Mutants of a minibinder against a response regulator receiver protein

The target is the response regulator receiver protein from Fulvivirga imtechensis, or possibly one domain of it.

Target sequence: MVTCLLVDDDPDDHEIFEIALHDLDEGHSCHVVSTGLDAISLLEEERSFTPEFIFIDVNMPYISGFDCLRQVKKIQRLDTVPVIMYSTSAAQKDISEARHLGASHYFVKPIRMSLLSETLARLLHKESLPFVIP

Starting design, a minibinder of 84 residues: EEESEEERKERERIEKIISELRQKIRKLVWRKEQGGDEDYEDLDEEFKKLKKELKNLRNYVKNLEGFEELYEQVEELLEVIEEV

Here is the predicted structure of the unmutated complex.
Amino acid sequence: MVTCLLVDDDPDDHEIFEIALHDLDEGHSCHVVSTGLDAISLLEEERSFTPEFIFIDVNMPYISGFDCLRQVKKIQRLDTVPVIMYSTSAAQKDISEARHLGASHYFVKPIRMSLLSETLARLLHKESLPFVIP
Amino acid sequence: EEESEEERKERERIEKIISELRQKIRKLVWRKEQGGDEDYEDLDEEFKKLKKELKNLRNYVKNLEGFEELYEQVEELLEVIEEV
Repeated sequence: MVTCLLVDDDPDDHEIFEIALHDLDEGHSCHVVSTGLDAISLLEEERSFTPEFIFIDVNMPYISGFDCLRQVKKIQRLDTVPVIMYSTSAAQKDISEARHLGASHYFVKPIRMSLLSETLARLLHKESLPFVIP
Repeated sequence: EEESEEERKERERIEKIISELRQKIRKLVWRKEQGGDEDYEDLDEEFKKLKKELKNLRNYVKNLEGFEELYEQVEELLEVIEEV
């Protein structure tokens, strides 16, 4: 059983991610926040909350996903937690930025739910995946 | 080898359009998948509009020298939407 944190401002993406995660039928859970500021506040204030994976959308209001990634990487207790950028963008500039800031992967949001579920299963089982997950 | 500022801005513009179209396609596909066997005329019309937008974008990008990677991304989206 794995707990994930999803930082994404799109409520449709919240539902889709939760359905895909539930489809694995392994008892995993996801805590969802809608902004990078809420994510940082949660992680700094709820010190007992330690997600095993953090997914951050690149395009969000207020602060960008990259700003959020930068702040999360400063939280020492989360040093070993994979932070994955989760975006509809496959722009090389965004991929390079994520790599520079220390993301574990750049996961391009798949179109089909089956591919999302399959990829999540591989990530949560800690299988070896490339940095850019097409 | 070095990209001009005008080429960089055009690349960024096209990348944003592709990202926005990808999101629209994702949402339509998931609405169809969540509806099971339910068939909505409005959904089919939205797919047709997106397919037309993708074909227009493909033609535009095809004429841009050095943008083959973006052309391939548009082709991938067209292949997926054609299967729906």

Every structure and every outcome below is computed by a prediction model; none has been measured in an assay.

The starting design is the current lead. What happens if its Arg26, in the first helix, becomes histidine, which is smaller and less reliably charged, while Glu33, near the end of the same helix, becomes the neutral glutamine? The substitutions are Arg26His and Glu33Gln.

Result: This mutant ranks far worse, and the current lead stays. Arg26 of the binder forms a salt bridge with the target's Asp13, hydrogen-bonds to the backbone of Pro110 and lies against Lys109, Pro110 and Ile111. Glu33 makes only slight contact with Arg112 and Met113. With both changes, the model no longer places the binder with confidence, so there are no new contacts to compare. Losing the dependable positive charge opposite Asp13 is a likely factor, though the two substitutions are not separated.

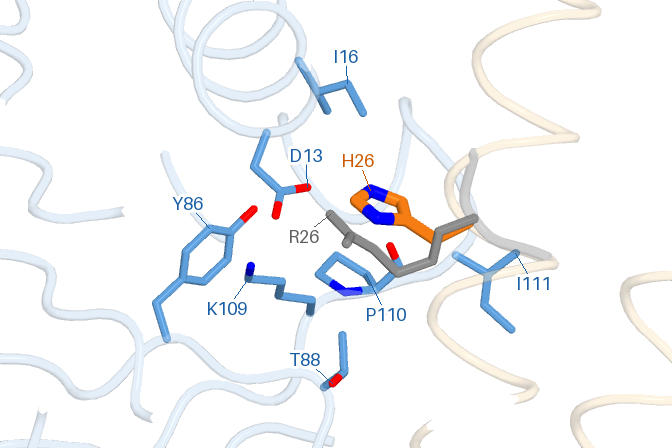
Arg26His in close-up, with the old side chain gray, the new one orange and the target's residues, among them Asp13, Lys109, Pro110 and Ile111, blue. Here and below, any dashes link polar atoms that lie close in one sampled model; the text goes by what most predictions agree on, which may be fewer bonds.

Would a flexible, uncharged side chain serve at position 22 of the first helix? This mutant combines Arg22Met with Glu33Gln.

Result: It ranks worse than the current lead, which is kept. The binder's Arg22 touches the target's Thr88, Val108 and Ile111 and hydrogen-bonds to the backbone of Lys109. Met22 keeps Thr88 and Ile111 but loses Val108 and the hydrogen bond, which methionine's side chain is poorly suited to replace. Gln33 retains a faint contact with Met113 only, and the salt bridge from the binder's Glu12 to Lys93 disappears too. The lost polar contact at position 22 may explain part of the drop.

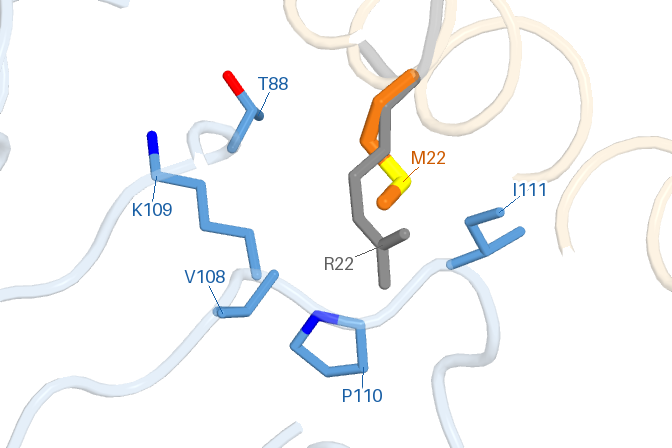
Arg22Met in close-up, with the target's Thr88, Val108, Lys109, Pro110 and Ile111.

How much do two acidic residues matter, one early in the first helix and one in the third? Here the substitutions are Glu12Leu and Glu69Thr.

Result: Predicted binding is about the same, and the current lead stays. Glu12 has a salt bridge with the target's Lys93, and Glu69 a hydrogen bond to Gln92. Neither Leu12 nor Thr69 holds a steady contact with the target. Two polar contacts vanish at almost no predicted cost, so they probably contribute little in this setting.

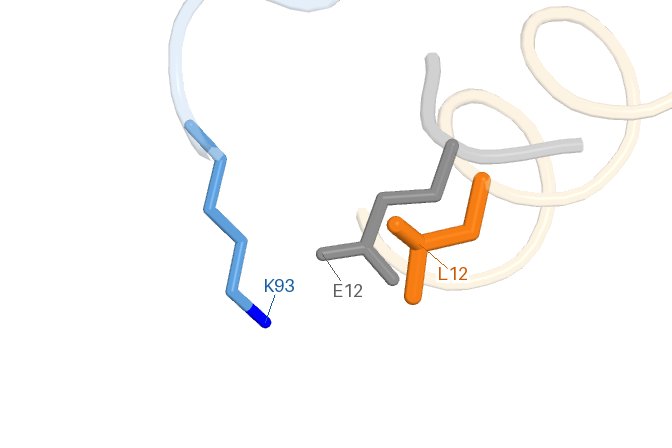
Glu12Leu in close-up, with the target's Lys93.

Can aromatic rings take over from two polar side chains in the first helix? The mutant carries Gln23Tyr and Lys27His.

Result: The pair is predicted to destabilize the complex, and the current lead is retained. Gln23 hydrogen-bonds to the target's Asp10 and Asp13 and rests on Thr88; Tyr23 keeps Asp10 and Thr88 but not the bond to Asp13. Lys27 makes salt bridges with Asp10 and Asp12, whereas His27 offers a hydrogen bond to Asp10 and contact with Asp12. Arg22 also loses its hydrogen bond to the backbone of Lys109. Weaker positive charge facing the aspartates is a plausible reason, but the contacts cannot apportion the loss.

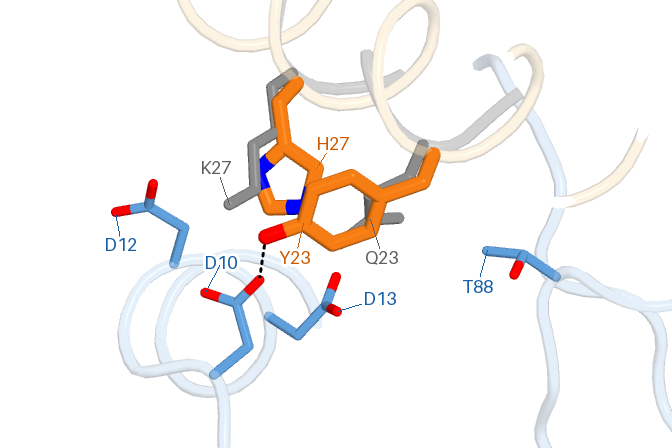
Gln23Tyr and Lys27His in close-up, with the target's Asp10, Asp12, Asp13 and Thr88.

Does adding bulk along the third helix help? Two tyrosines go in together, as Gln73Tyr and Glu83Tyr.

Result: The mutant ranks about level with the current lead, which is not replaced. Gln73 only grazes the target's Ala90, while Tyr73 settles against it. At position 83, glutamate and tyrosine alike make slight contact with Arg112. The extra contact with one small alanine probably adds too little to register.

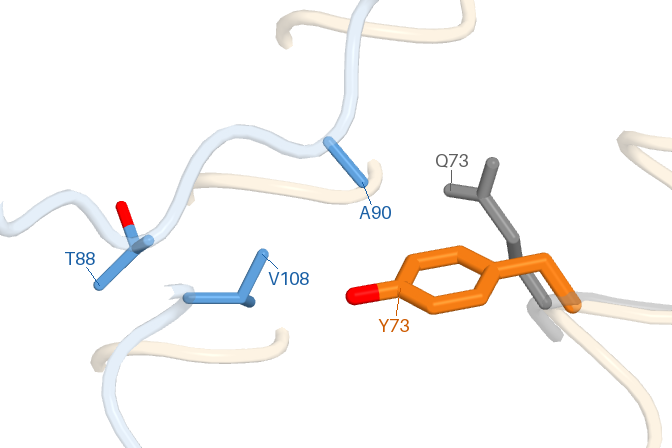
Gln73Tyr in close-up, with the target's Thr88, Ala90 and Val108.

What if Glu69 keeps its approximate size but loses its charge, and a leucine nearby in sequence on the third helix is trimmed to alanine? The substitutions are Glu69Gln and Leu77Ala.

Result: This mutant ranks worse, and the current lead stays. Gln69 preserves the hydrogen bond to the target's Gln92, and position 77 makes slight contact with Ile111 before and after. Changes appear elsewhere: Glu12 loses its salt bridge with Lys93, and Arg22 loses contact with Thr88 and Val108. Meanwhile Glu15 and Ser19 gain hydrogen bonds to the backbones of Gln92 and Ser89, and Glu33 reaches Met113. The direct contacts at the two edited positions do not explain the result.

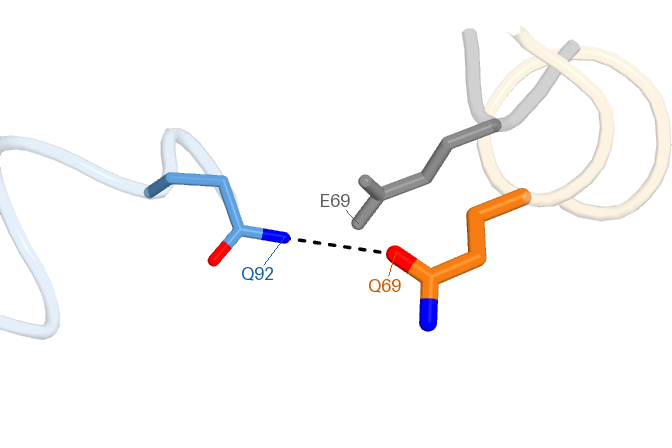
Glu69Gln in close-up, with the target's Gln92.

Are small adjustments in the first helix tolerated? Glu15Asp shortens an acid, and Val29Ile enlarges an aliphatic side chain.

Result: There is no clear predicted change, so the current lead remains. Residue 15 lies against the target's Ala91 with either acid. Val29 sits on Ile111, and Ile29 touches it only lightly, while the binder's Trp30 gains contact with Ile19. Both substitutions preserve the character of the side chain, which fits the flat outcome.

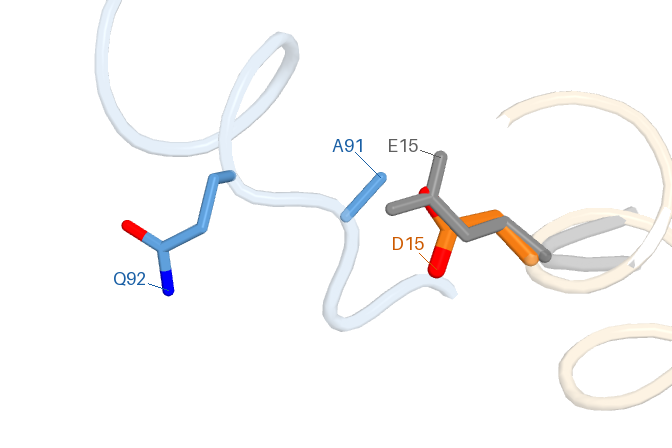
Glu15Asp in close-up, with the target's Ala91 and Gln92.

What if the charge at position 15 is removed altogether, and the shape of a greasy side chain at position 25 is altered? The first helix now takes Glu15Asn and Ile25Leu.

Result: The mutant is predicted to stabilize the complex and becomes the current lead, so both substitutions are carried forward. Asn15 still lies against the target's Ala91, and Leu25 still sits on Ile111, so the list of contacts at these positions is unchanged. Neutral asparagine may suit the uncharged alanine better than glutamate does, but the contacts do not show why the pair gains, or which member matters more.

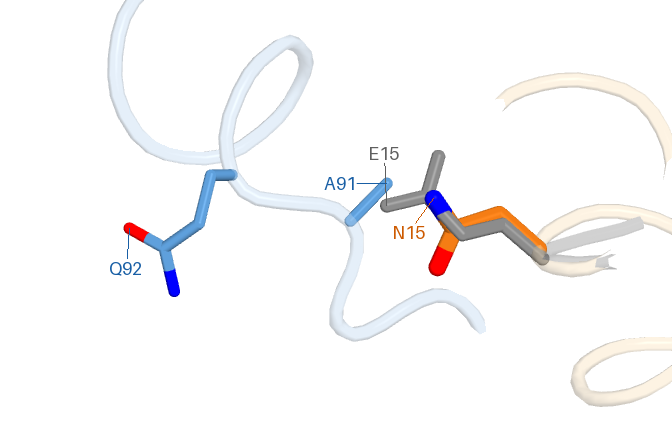
Glu15Asn in close-up, with the target's Ala91 and Gln92.

Can position 15 turn fully hydrophobic while position 26 reverses its charge? Starting from the current lead, this mutant has Asn15Ile and Arg26Asp.

Result: It ranks far worse, and the current lead stays. Arg26 holds the salt bridge with the target's Asp13, the hydrogen bond to the backbone of Pro110 and contacts with Lys109, Pro110 and Ile111; Asn15 holds Ala91. In the new model the binder sits differently, and neither Ile15 nor Asp26 has a steady contact with the target. An aspartate would repel Asp13 where arginine attracts it, which probably contributes, although Asn15Ile is present as well.

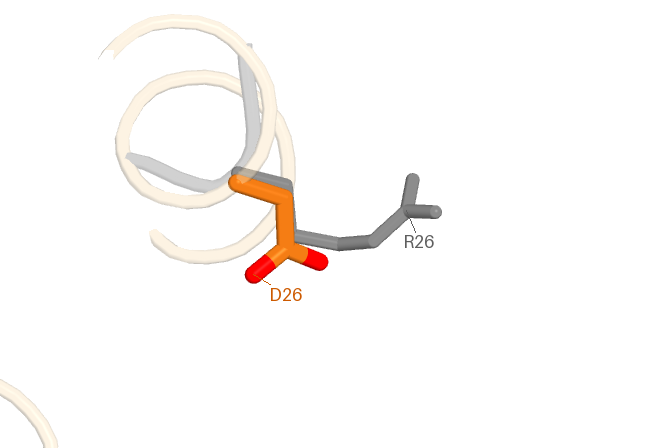
Arg26Asp in close-up, the old binder laid onto the new pose, with no target residue close enough to be drawn.

Does a smaller aromatic ring work at position 30, near the end of the first helix? Trp30Phe is joined by Glu1Ser in the loop at the start of the chain.

Result: Predicted binding is stronger, and the mutant becomes the current lead with both substitutions carried forward. Trp30 touches the target's Glu15 and Ile16. Phe30 touches those two and also Ile19 and Met113. Residue 1 has no steady contact with the target before or after. The wider hydrophobic contact of the smaller ring is the likelier source of the gain, though the pair is not separated.

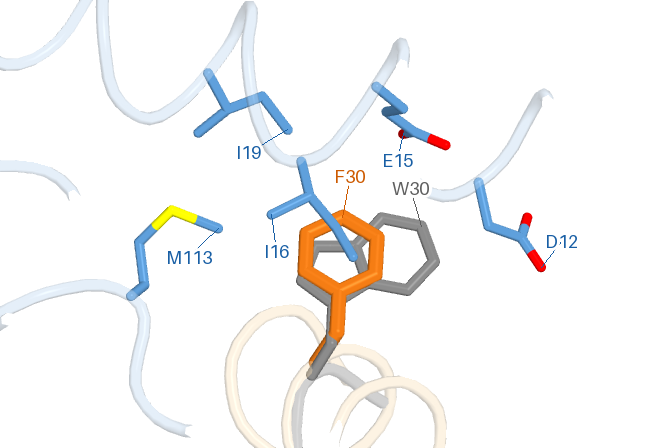
Trp30Phe in close-up, with the target's Asp12, Glu15, Ile16, Ile19 and Met113.

What does a negative charge do at position 30? The substitutions are Phe30Glu and, in the third helix, Gln73Gly.

Result: The complex is predicted to be strongly destabilized, and the current lead is kept. Phe30 lies among the target's Glu15, Ile16, Ile19 and Met113, while Gln73 makes slight contact with Ala90. In the mutant the binder adopts another pose, and neither edited residue has a steady contact. A charged side chain is a poor match for a largely hydrophobic patch that also includes an acid, which probably accounts for much of the loss.

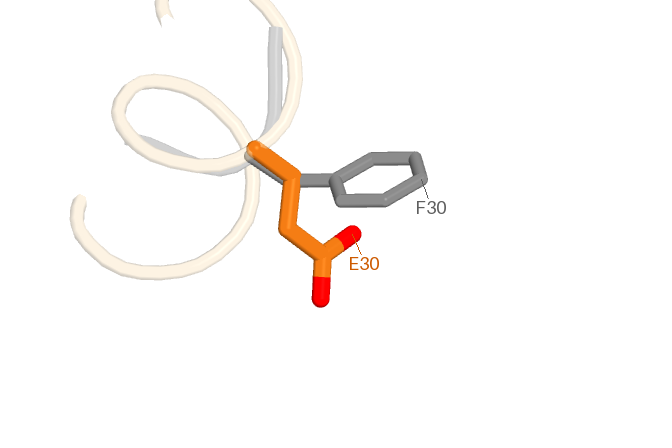
Phe30Glu in close-up, the old binder laid onto the new pose, with no target residue close enough to be drawn.

Is it enough for position 30 to be hydrophobic, without a ring? Phe30Ile tests this alongside Gln73Trp.

Result: The mutant ranks worse, so the current lead stays. Ile30 keeps the target's Ile16 but gives up Glu15, Ile19 and Met113. Trp73 gains a contact with Ala90, and Glu69 loses its hydrogen bond to Gln92. Isoleucine is smaller than phenylalanine and covers less of the patch, a plausible reason that the added tryptophan does not offset.

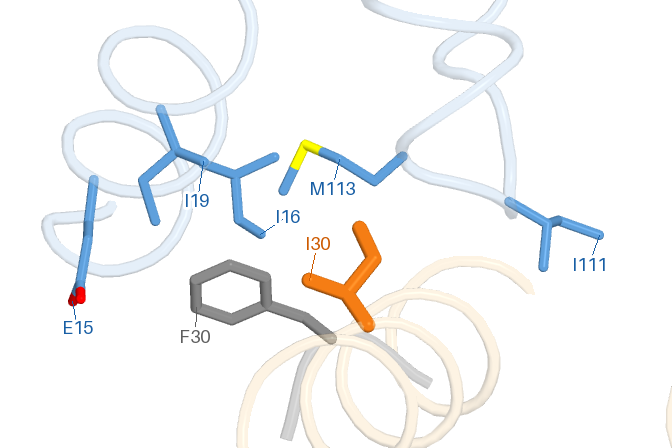
Phe30Ile in close-up, with the target's Glu15, Ile16, Ile19, Ile111 and Met113.

Does position 80, in the third helix, need valine, or will the similarly sized but more polar threonine do? Val80Thr is paired with Glu2Asn in the loop at the start of the chain.

Result: The two designs rank about the same, and the current lead is not replaced. Valine and threonine both rest on the target's Ile111, and residue 2 has no steady contact in either version. Their similar size may be why threonine is accepted.

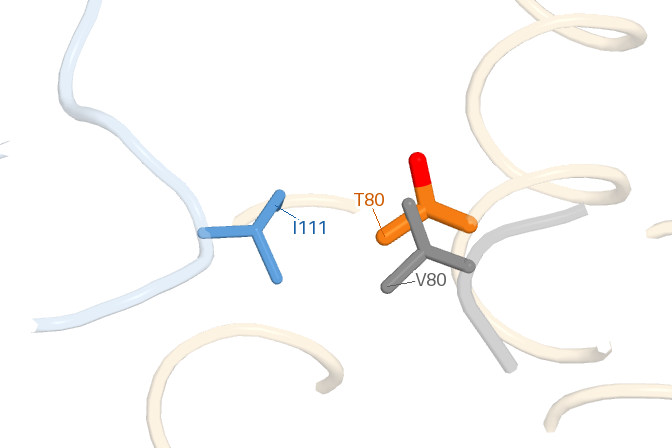
Val80Thr in close-up, with the target's Ile111.

Could a large aromatic residue early in the first helix make up for a proline near its end? The mutant combines Glu12Tyr with Glu33Pro.

Result: Predicted binding is weaker, and the current lead remains. Tyr12 improves on Glu12's slight contact with the target's Lys93, lying against Ala91 and Lys93 and hydrogen-bonding to Asp94. In the current lead, however, Glu33 has a salt bridge with Arg112 and a hydrogen bond to the backbone of Met113. Pro33 has no steady contact, and Glu69 also loses its bond to Gln92. Proline cannot replace the charge of glutamate, which may outweigh the gains at position 12.

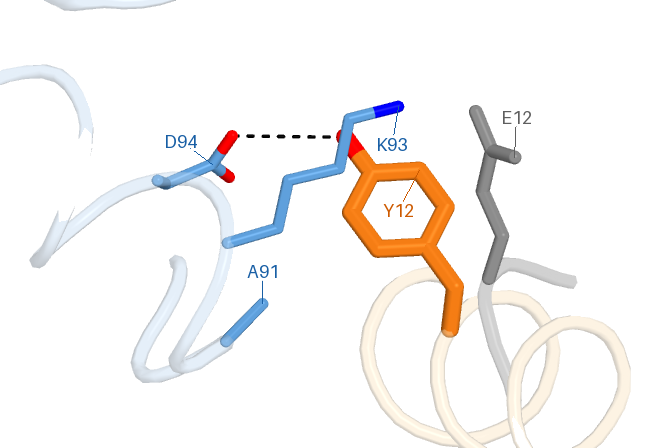
Glu12Tyr in close-up, with the target's Ala91, Lys93 and Asp94.

Can tyrosine stand in for the arginine at position 26? Arg26Tyr comes with Glu83Ala, in the third helix.

Result: This mutant ranks far worse, and the current lead is retained. Tyr26 keeps a hydrogen bond to the target's Asp13 and touches Ile16, Lys109 and Ile111. It lacks Arg26's salt bridge with Asp13, its contact with Pro110 and its hydrogen bond to that residue's backbone. Ala83 gives up Glu83's salt bridge with Arg112, leaving a slight contact. Both substitutions remove a charge that is paired with an opposite one, a likely cause of the fall, but their shares are unknown.

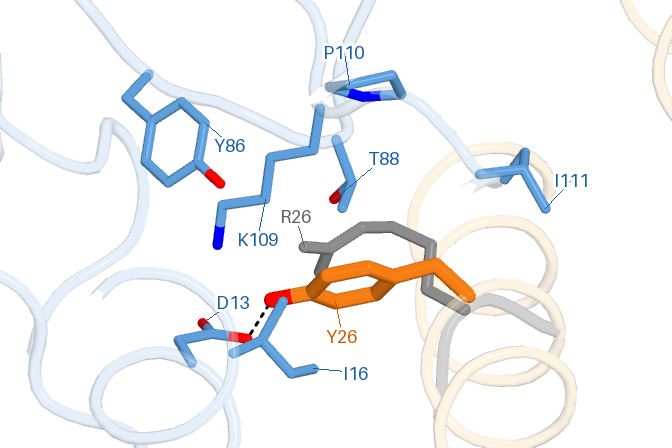
Arg26Tyr in close-up, with the target's Asp13, Ile16, Tyr86, Thr88, Lys109, Pro110 and Ile111.

Is more arginine in the first helix an advantage? Here Lys27Arg swaps one positive residue for another, and Val29Arg puts a charge where there was none.

Result: The pair is predicted to destabilize the complex strongly, and the current lead stays. Arg27 keeps the salt bridges with the target's Asp10 and Asp12 but loses the closer packing against Asp12. Arg29 still reaches Ile111 and now also lies against Arg112, a residue of like charge. That repulsion is a reasonable suspect, with the change at position 27 as a possible contributor.

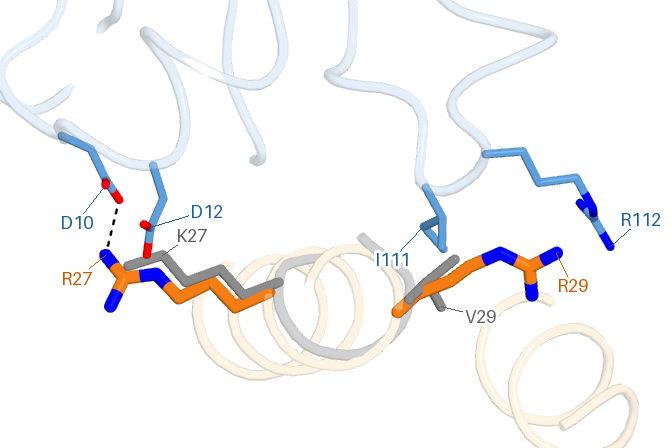
Lys27Arg and Val29Arg in close-up, with the target's Asp10, Asp12, Ile111 and Arg112.

What does one added methyl group do at position 19 of the first helix? Ser19Thr is tried with Asn15Ile.

Result: The mutant ranks far worse, and the current lead is kept. Ser19 hydrogen-bonds to the target's Thr88 and touches Thr88 and Ser89; Thr19 keeps the touching but not the bond. Ile15 still lies against Ala91, as Asn15 does, and Arg22 loses Val108. The lost hydrogen bond may matter, but these modest changes do not fully explain so large a drop.

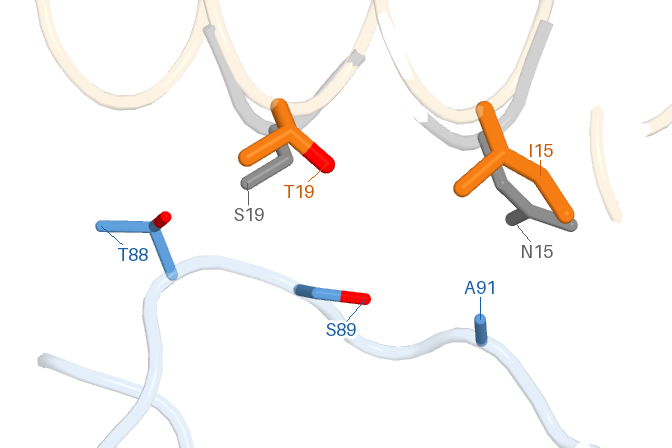
Ser19Thr and Asn15Ile in close-up, with the target's Thr88, Ser89 and Ala91.

Would a neutral polar side chain be accepted at position 30? Phe30Gln is combined with Glu83Ser.

Result: Predicted binding is much weaker, so the current lead stays. Gln30 touches only the target's Ile16, having lost Glu15, Ile19 and Met113. Ser83 replaces the salt bridge with Arg112 by a hydrogen bond. Polar glutamine is a poor substitute for phenylalanine on this patch, a probable contributor alongside the lost charge at position 83.

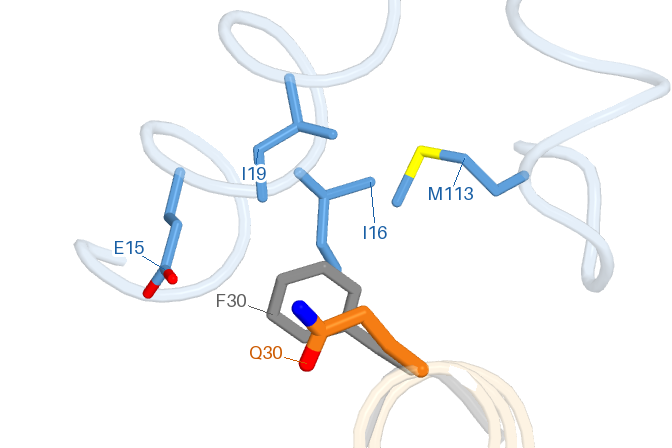
Phe30Gln in close-up, with the target's Glu15, Ile16, Ile19 and Met113.

Can a large aromatic residue replace Arg22? Arg22Trp is made together with Lys27Arg.

Result: The mutant ranks worse, and the current lead is unchanged. Trp22 touches the target's Thr88, Val108 and Ile111 and hydrogen-bonds to the backbone of Lys109, just as Arg22 does. Arg27 keeps both salt bridges but not the packing against Asp12, and Ser19 loses Ser89. The contacts give no clear reason for the decline.

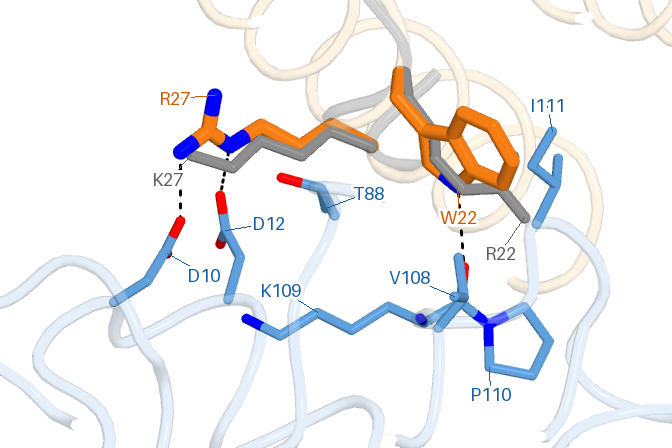
Arg22Trp and Lys27Arg in close-up, with the target's Asp10, Asp12, Thr88, Val108, Lys109, Pro110 and Ile111.

The overall best design is therefore the starting design with Glu1Ser, Glu15Asn, Ile25Leu and Trp30Phe. It ranks far better than the start, and its modelled interface is confident.

Best design: SEESEEERKERERINKIISELRQKLRKLVFRKEQGGDEDYEDLDEEFKKLKKELKNLRNYVKNLEGFEELYEQVEELLEVIEEV

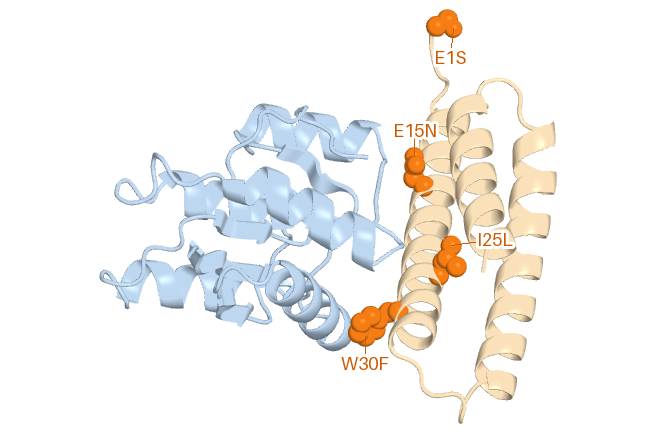
The whole complex, with the target pale blue, the binder pale orange and the side chains that differ from the start shown as orange spheres.

What does this target want from a binder? The predictions favor a first helix that carries most of the interface. Position 26 calls for arginine, facing the target's Asp13 and the stretch from Lys109 to Ile111: histidine, aspartate and tyrosine all rank far worse, though each came with a second change. Position 27 favors lysine near Asp10 and Asp12, and position 22 favors arginine; their replacements also lost ground only in pairs.

Position 30 wants an aromatic side chain against Ile16, Ile19 and Met113, with phenylalanine preferred to tryptophan. Isoleucine falls short, and glutamine and glutamate do worse still. Leucine at position 25 and valine at position 29 suit Ile111. Isoleucine is tolerated at 29, but arginine there, beside Arg112, is best avoided. At position 15, asparagine is in the best design, aspartate did no harm to the start, and isoleucine appears only in mutants that rank far worse. Serine at position 19 and glutamine at position 23 are worth keeping, on evidence from single pairs.

Acids at positions 33 and 83 suit Arg112 in the best design, although tyrosine at 83 cost nothing in the start. Positions 12, 69, 73 and 80 seem more forgiving, since each accepted at least one replacement without a clear loss. The broad advice the predictions support is to keep positive charge facing the aspartates, an aromatic ring on the hydrophobic patch and acids near Arg112, and to avoid placing like charges together.